# Mutating an antibody Fv against a bacterial receiver domain

The target is a bacterial cyclic-phosphate processing Receiver domain-containing protein.

Target sequence: MKVYLDDERPTPKGWHRVYWPEEAIALLQQGTVTEISLDHDLGDDAHGTGYDVVLWIEEAVATQDFQPPVIRVHSANSSARQKMESGISNIKRLSTLG

Starting Fv, numbered sequentially along each chain: VH: EVQLQESGPSLVKPSQTLSLTCSVTGDSTFFGIVSWIRKFPGNKLEYMGYIRVLGLIIYHPSLKSRISITRDTSKNQHYLQLSSVTTEDTATYYCANYNLSYWGEGTLVTVSA VL: DIVLTQSPATLSVTPGDSVSLSCRASQSIIDGLHWYQQKSHESPRLLIKYAKTLESGIPSRFSGSGSGTDFTLSINSVETEDFGMYFCQQDLSDPYTFGGGTKLEIK

The predicted pose of the binder on its target:
Amino acid sequence: MKVYLDDERPTPKGWHRVYWPEEAIALLQQGTVTEISLDHDLGDDAHGTGYDVVLWIEEAVATQDFQPPVIRVHSANSSARQKMESGISNIKRLSTLG
Amino acid sequence: EVQLQESGPSLVKPSQTLSLTCSVTGDSTFFGIVSWIRKFPGNKLEYMGYIRVLGLIIYHPSLKSRISITRDTSKNQHYLQLSSVTTEDTATYYCANYNLSYWGEGTLVTVSA
Amino acid sequence: DIVLTQSPATLSVTPGDSVSLSCRASQSIIDGLHWYQQKSHESPRLLIKYAKTLESGIPSRFSGSGSGTDFTLSINSVETEDFGMYFCQQDLSDPYTFGGGTKLEIK
Repeated sequence: MKVYLDDERPTPKGWHRVYWPEEAIALLQQGTVTEISLDHDLGDDAHGTGYDVVLWIEEAVATQDFQPPVIRVHSANSSARQKMESGISNIKRLSTLG
Repeated sequence: EVQLQESGPSLVKPSQTLSLTCSVTGDSTFFGIVSWIRKFPGNKLEYMGYIRVLGLIIYHPSLKSRISITRDTSKNQHYLQLSSVTTEDTATYYCANYNLSYWGEGTLVTVSA
Repeated sequence: DIVLTQSPATLSVTPGDSVSLSCRASQSIIDGLHWYQQKSHESPRLLIKYAKTLESGIPSRFSGSGSGTDFTLSINSVETEDFGMYFCQQDLSDPYTFGGGTKLEIK
């Protein structure tokens, strides 16, 4: 399953859309997600952002031997994009060590 | 809307453990994650840390050996413990949601003999 | 640690004046800079996120600018309820850090 986390953009063909980080995390926990594409800004930062999905995956890889999907970022938020890409690099490093 | 409220003793003796509770009510934000921040006399703010969704604790490196952050998700309560306190730990302690957009009222903790 | 230096430490103005508060980062934080207001006996209140984005419910007289290392909070026509402390905060790099604050006070 390919998951698309975004609150505004049209869903790409062949992707399953979710609106909030908790929804993306629930699907990730099922083990069926092969690829995920993340926007950062979802309309209410207090309910989470795409960065929170990256942080969850990082924690799950580090503490629960989780097998991460292919992770992409499609956000325009400059500092958030850098933080998300740095987190993706860490996930890749952690998954090759374990 | 989320509301946060700190509670605990306002006076702690040196060498003791400072213990605070953050009670969260209202619309729980992203897994109910709460951050701890303190404000020293003289208006210096310090981000202390938080507990991530799966239990990993993130804290300011200077507090590593003294800080403990725990939670009880069934009660929507988060707990801060700071051991071996000195007068330099006198501060107003806040809990906030994880992105710091909602803050509790804060509680002044004085460390004094 | 990323050090945030706020200037001036104190800014004395008359209501109706327009003011600018500075925050300078010790290294680039891109746009990962946020502004808070704290009035006496109140908790901090988020004003501006990501250098320029006004938080919901904040009056439009507040605005933010800058990127990289130099950031400015501007208040167009200061109102009496605006007096208090202003802090910048960065979340690009751990640990998150705050500036030392600027006190906006009545002249």

Every structure and outcome here is predicted, and none comes from measurement.

## 1. Heavy-chain T29I

Heavy-chain T29, in CDR-H1, only grazes target A46. It would seem that T29I leaves predicted affinity about where it was, so the starting design remains the parent sequence. Isoleucine packs against A46, but an alanine probably offers too little surface for this to matter.

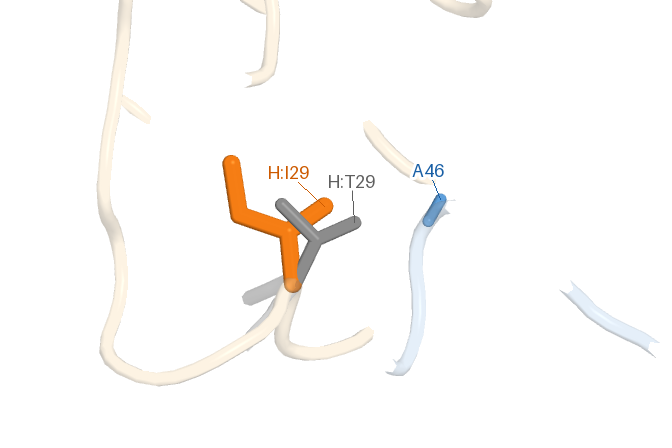
Heavy-chain T29I beside target A46, with the old side chain gray, the new one orange and the target blue. These views use one predicted model apiece and draw its polar contacts as dashes; only those that persist from model to model count as bonds in the text.

## 2. Light-chain G32R

Light-chain G32, in CDR-L1, lies just within reach of target S79. Given G32R, the binder is expected to bind worse, and the parent sequence stays. The arginine hydrogen-bonds to S79 and rests against S79 and K83 of the target, in a different binding pose. Its bulk and its positive charge beside K83 probably outweigh the new contacts.

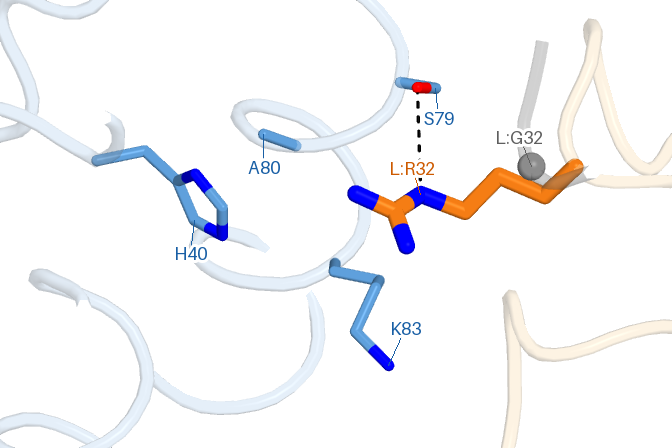
Light-chain G32R with target H40, S79, A80 and K83.

## 3. Light-chain G32V

G32V puts a branched side chain on the same light-chain glycine beside target S79. The model says this greatly weakens the interface, and it is dropped. No reliable pose emerges, so there are no contacts to interpret. Since both arginine and valine fare badly, the site may need glycine's small size or backbone freedom.

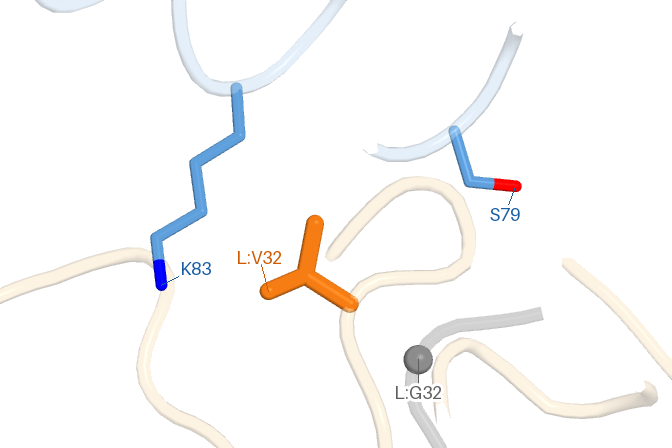
Light-chain G32V with target S79 and K83.

## 4. Light-chain L92H

Light-chain L92, in CDR-L3, rests against target S79 and K83. Modeling suggests that the binder loses affinity with L92H, so leucine stays. Histidine merely brushes K83, and its flat, polar ring probably fits this surface less well.

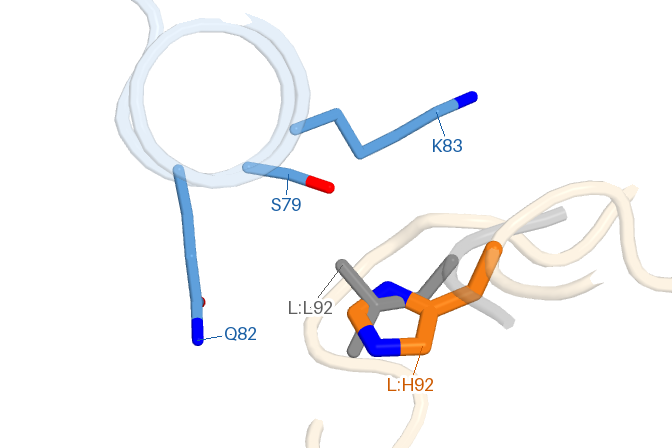
Light-chain L92H with target S79, Q82 and K83.

## 5. Heavy-chain D27Y and F30Y

In CDR-H1, heavy-chain D27 skims target H47, while F30 lies across target P21, E22, I25, G48 and D52. It would seem that D27Y with F30Y lowers predicted affinity, and neither is kept.

Y27 finds no stable partner, and Y30 only grazes H47. Heavy-chain V53 also loses its backbone hydrogen bond to target E59, although contacts with target Y51 and K83 appear elsewhere. Lost phenylalanine packing is a plausible cause, but the two mutations cannot be separated.

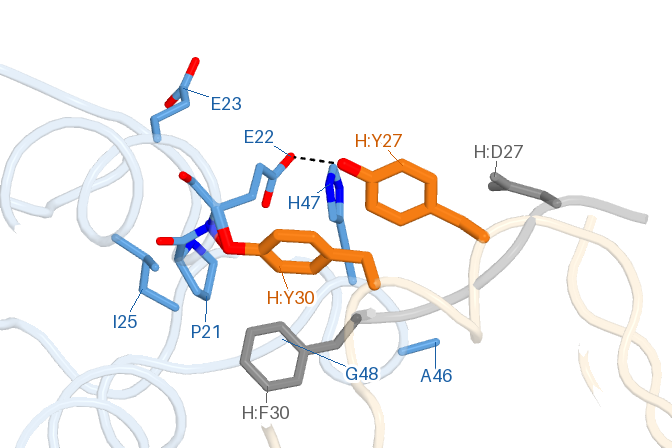
Heavy-chain D27Y and F30Y with target residues including P21, E22, I25 and H47.

## 6. Heavy-chain R52S and light-chain L92D

Heavy-chain R52, in CDR-H2, leans on target E59, and light-chain L92 on target S79 and K83. If given R52S and L92D, the binder is predicted to bind far worse, so both are discarded. The model cannot place this variant with confidence. Both mutations remove packing surface, and either could be responsible.

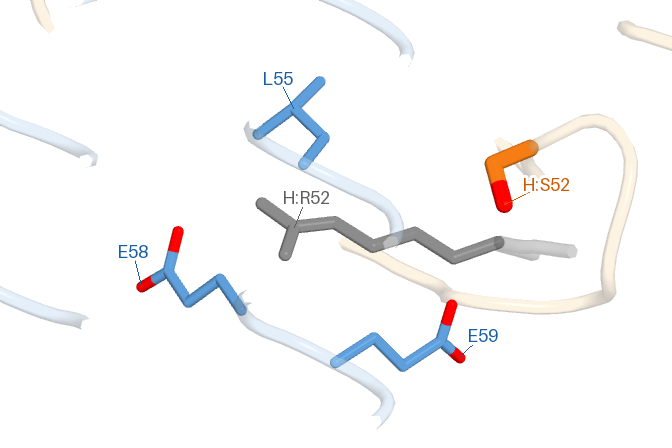
Heavy-chain R52S, overlaid on the parent's pose, with target L55, E58 and E59.

## 7. Light-chain D31P

Light-chain D31, in CDR-L1, hydrogen-bonds to both the side chain and the backbone of target S79. The model says D31P weakens the interface severely, and aspartate stays. Proline packs against target S79, Q82 and K83 but makes neither bond. Packing appears to be a poor substitute here, and the ring may also constrain the loop.

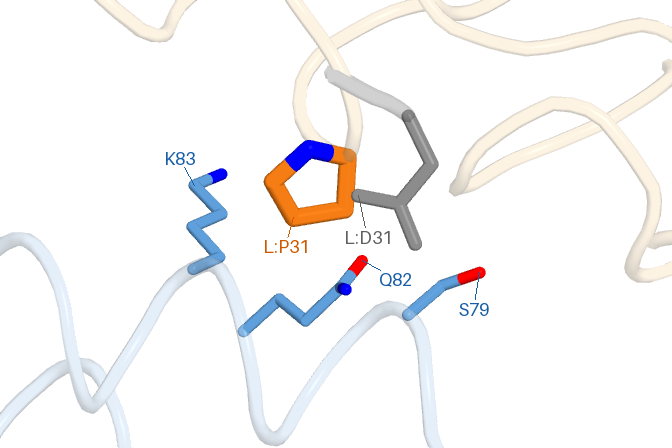
Light-chain D31P with target S79, Q82 and K83, the parent overlaid on the new pose.

## 8. Heavy-chain F31Y and G55R

Heavy-chain F31, in CDR-H1, touches target E22 and I25, while the backbone of G55, in CDR-H2, hydrogen-bonds to target E59. Modeling suggests that F31Y with G55R costs affinity, so the parent sequence stands.

The pose shifts. Y31 meets target P21, I25 and D52 and bonds to the E22 backbone, but R55 loses the E59 bond and scarcely reaches target A62. Neighboring CDR-H2 contacts rearrange too. That disturbance may explain the loss, though neither mutation is tested alone.

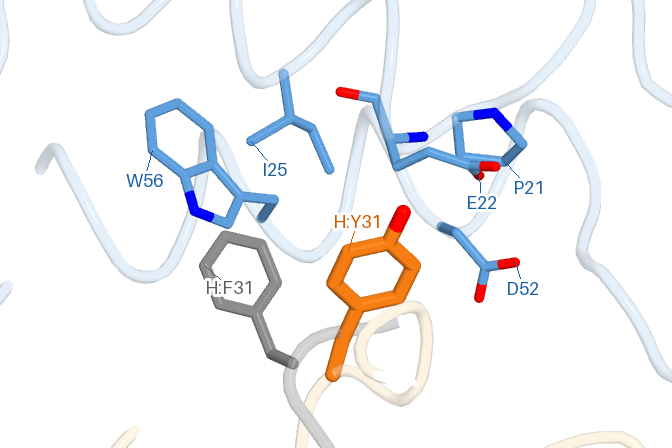
Heavy-chain F31Y with target P21, E22, I25, D52 and W56, the parent overlaid on the new pose.

## 9. Heavy-chain G55D

This variant changes only the heavy-chain glycine whose backbone bonds to target E59. It would seem that G55D leaves computed affinity lower, and it is set aside. D55 has no lasting target contact. In a shifted pose, heavy-chain R71 pairs with E59, while heavy-chain F31 leaves target E22 and I25. The turn probably favors glycine, and a carboxylate near E59 may add repulsion.

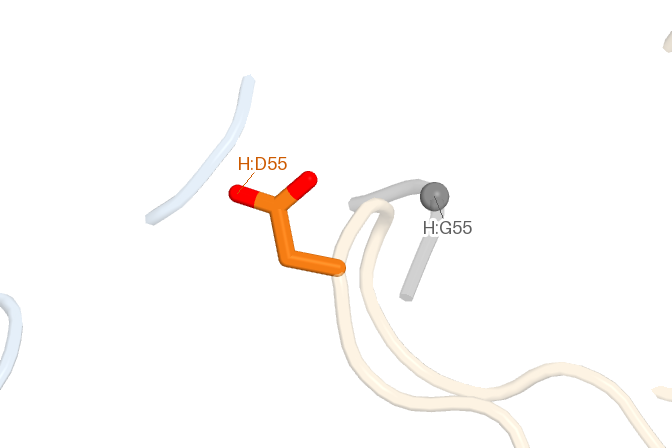
Heavy-chain G55D, the parent overlaid on the new pose, with no target residue near enough to draw.

## 10. Light-chain D31Y and D91Y

Light-chain D31 bonds to target S79, and D91, in CDR-L3, holds target K83 through a salt bridge and a backbone hydrogen bond. With D31Y and D91Y, the binder is expected to bind much worse, and neither carries forward. No dependable pose is found. Replacing small acidic groups with large rings plausibly disrupts this polar patch, but each mutation's share is unknown.

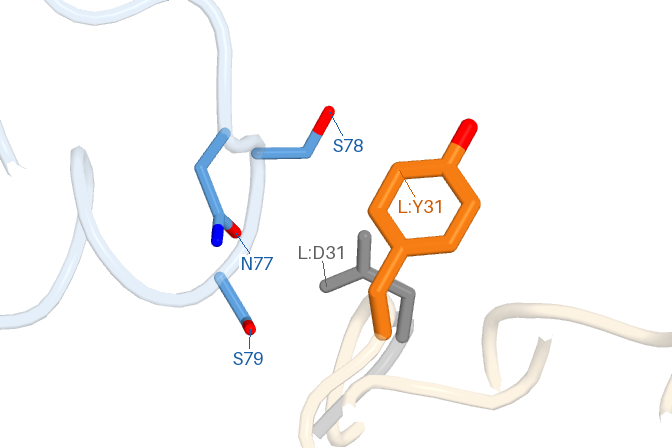
Light-chain D31Y, overlaid on the parent's pose, with target N77, S78 and S79.

## 11. Heavy-chain R52K

Heavy-chain R52 packs against target E59, and R52K preserves its charge. The model says the mutation greatly weakens the interface, so it is rejected.

Lysine keeps the E59 contact and forms a salt bridge with target E58. Farther away, CDR-H1 loses contacts with target E22, I25 and G48, while other loops gain target Y51, S79 and A80. The local contacts do not explain so large a decline.

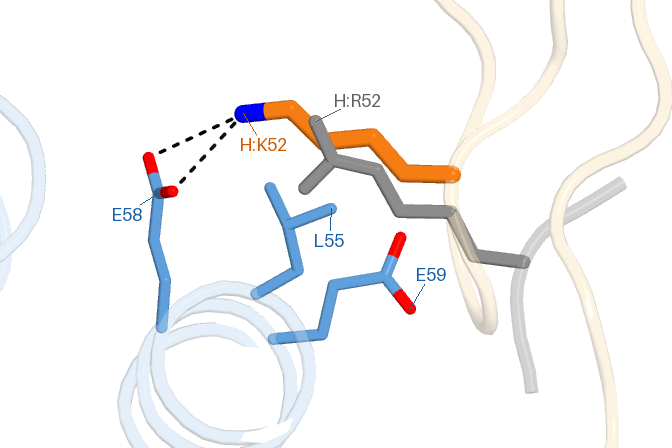
Heavy-chain R52K with target L55, E58 and E59.

## 12. Light-chain I30N and D91W

Light-chain I30, in CDR-L1, covers target S78, S79 and Q82, while D91 pairs with target K83. Modeling suggests a large loss of affinity with I30N and D91W, and the parent sequence is retained. The pose is too uncertain to read. Asparagine is less hydrophobic and tryptophan cannot form the salt bridge, so either may contribute.

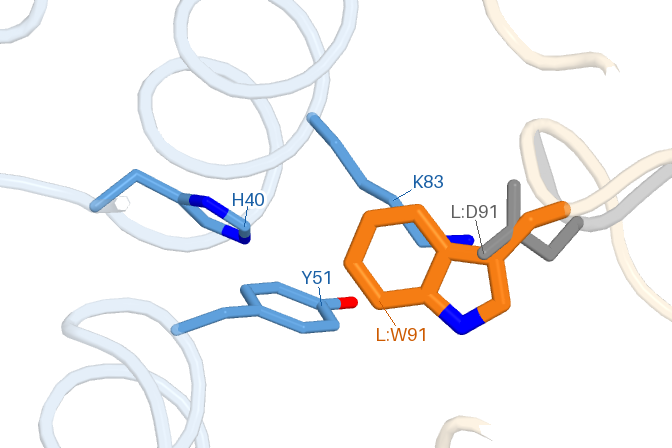
Light-chain D91W with target H40, Y51 and K83.

## 13. Light-chain D31E and Y50W

Light-chain D31 bonds to target S79, and Y50, in CDR-L2, lightly touches target H40, D45, N77 and S79. It would seem that D31E with Y50W reduces predicted affinity, so both are dropped. W50 packs against H40, but E31 bonds to S79 only through its own backbone. Glutamate may be too long to reproduce aspartate's geometry, although the tryptophan could also be at fault.

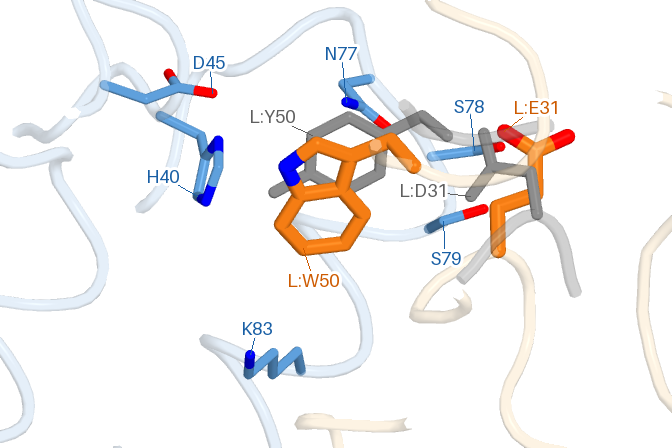
Light-chain D31E and Y50W with target residues including H40, D45, N77 and S79.

## 14. Heavy-chain V53F

Heavy-chain V53, in CDR-H2, rests on target W56 and bonds through its backbone to target E59. If given V53F, the binder is predicted to bind better, and this variant becomes the parent sequence.

Phenylalanine keeps both contacts and also reaches target D52. Heavy-chain Y98 gains packing on target Y51, and hydrogen bonds form from heavy-chain N99 to target D45 and from light-chain G32 to target S79, while heavy-chain F30 leaves target G48. The larger ring probably fills space along the helix without disturbing the loop's hold on E59.

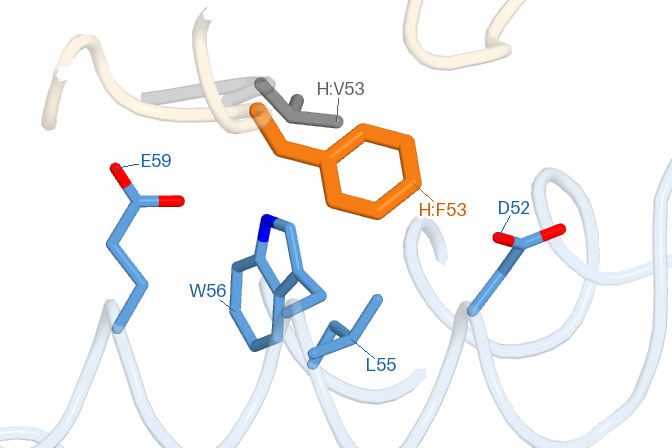
Heavy-chain V53F with target D52, L55, W56 and E59.

## 15. Heavy-chain G55S and light-chain D31T

Heavy-chain G55 bonds to target E59, and light-chain D31 to target S79. The model says G55S with D31T makes the interface far weaker than the new parent's, and neither is kept. S55 preserves its bond, but T31 holds only the S79 side chain, and heavy-chain L56 loses target T63. These modest changes only partly explain the drop, though both positions have already appeared sensitive.

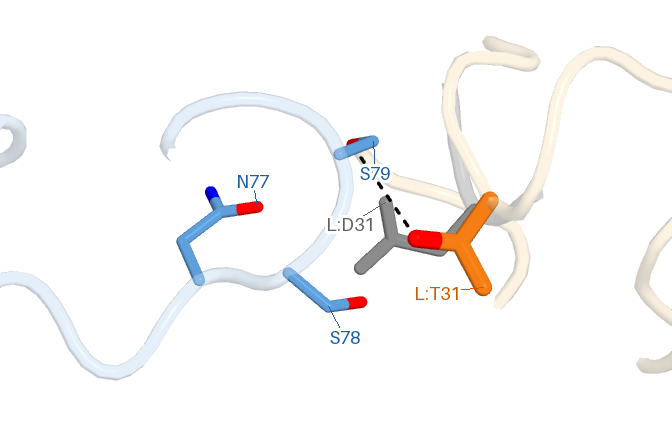
Light-chain D31T with target N77, S78 and S79.

## 16. Heavy-chain N99E

Heavy-chain N99, in CDR-H3, packs against target D45 and bonds to its backbone. Modeling suggests that the binder roughly retains its affinity with N99E, so the parent sequence is unchanged.

Glutamate loses that bond, touches target D45 and T49, and approaches the like charge of target D52. Light-chain D91 loses its salt bridge, but an unfavorable pairing of light-chain E55 with D45 disappears and CDR-H1 gains packing. These effects may cancel.

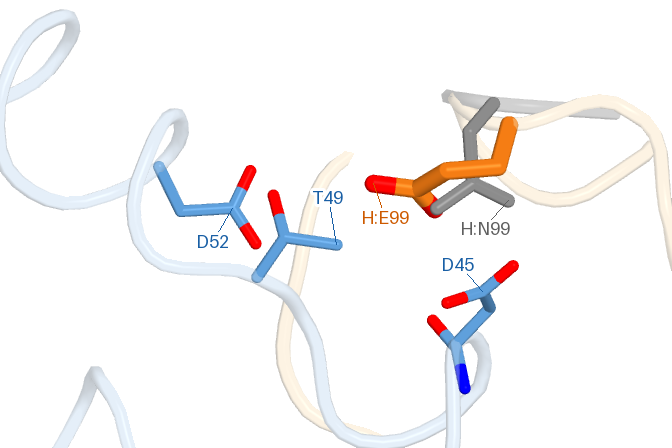
Heavy-chain N99E with target D45, T49 and D52.

## 17. Heavy-chain N97F and light-chain L92N

Heavy-chain N97, in CDR-H3, bonds to the backbone of target D45, and light-chain L92 rests on target S79. It would seem that N97F with L92N leaves predicted affinity lower, and both are discarded. F97 trades the bond for packing on target A46, N92 has no consistent contact, and light-chain I30 leaves target S78 and S79. Either the missing bond or the looser light-chain packing could account for this.

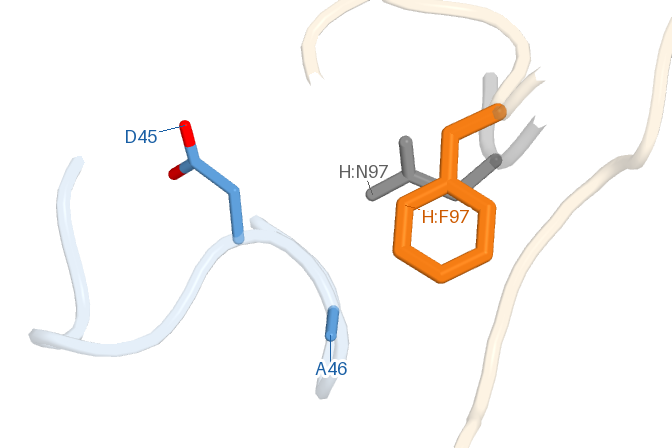
Heavy-chain N97F with target D45 and A46.

## 18. Heavy-chain R52L and Y98R

In the current parent sequence, heavy-chain R52 packs against target L55 and E59, bonds to the L55 backbone and forms a salt bridge with target E58. Heavy-chain Y98, in CDR-H3, lies against target Y51 and L55. Given R52L and Y98R, the binder is expected to bind better, and both are adopted.

L52 keeps the packing while giving up the polar bonds. R98 still meets Y51 and L55, and adds a hydrogen bond to target T49 and a salt bridge with target D52, though it sits near the positive target K83. Pairing with D52 is an attractive explanation, but neither mutation can be credited alone.

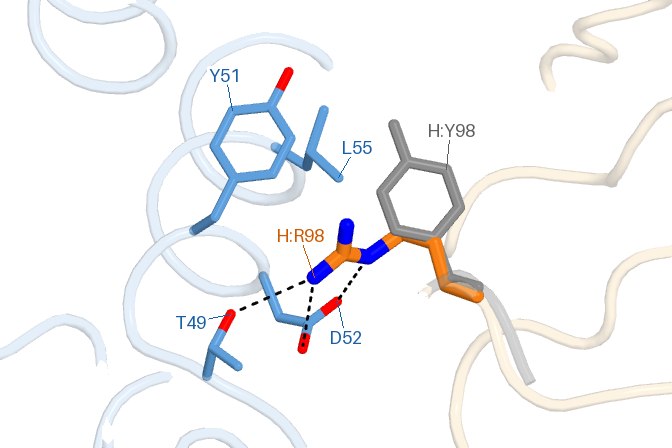
Heavy-chain Y98R with target T49, Y51, D52 and L55.

## The resulting design

The best design carries heavy-chain R52L, V53F and Y98R. Its interface is modeled with confidence, and it is predicted to bind far better than the start.

Final sequence: VH: EVQLQESGPSLVKPSQTLSLTCSVTGDSTFFGIVSWIRKFPGNKLEYMGYILFLGLIIYHPSLKSRISITRDTSKNQHYLQLSSVTTEDTATYYCANRNLSYWGEGTLVTVSA VL: DIVLTQSPATLSVTPGDSVSLSCRASQSIIDGLHWYQQKSHESPRLLIKYAKTLESGIPSRFSGSGSGTDFTLSINSVETEDFGMYFCQQDLSDPYTFGGGTKLEIK

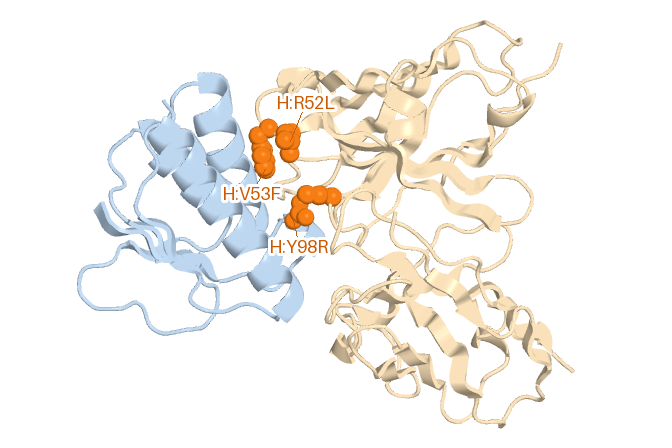
The whole complex, with the target pale blue, the binder pale orange and heavy-chain R52L, V53F and Y98R as orange spheres.

## What this target wants

Along the target helix bearing D52, W56 and E59, the predictions favor hydrophobic packing combined with backbone hydrogen bonds from heavy-chain residues 53 to 56 to E59. They favor phenylalanine at heavy-chain 53, the only gain traced to a single mutation, and glycine at 55. Heavy-chain L52 and R98 are favored as a pair, with leucine against target L55 and arginine reaching target D52.

At the target's D45 loop, the best model uses heavy-chain N97 and N99 for hydrogen bonds and light-chain K49 for a salt bridge. Heavy-chain F30 and F31 supply aromatic packing nearby. Heavy-chain T29I and N99E are tolerated without predicted gain.

Around target S79 and K83, the predictions favor the original light chain: aspartate at 31, glycine at 32 and leucine at 92. Light-chain I30 and D91 also look worth keeping, although they are changed only in double mutants.

The predictions argue against replacing either glycine, trading the S79 hydrogen bonds for packing, or assuming that a conservative change such as heavy-chain R52K is safe.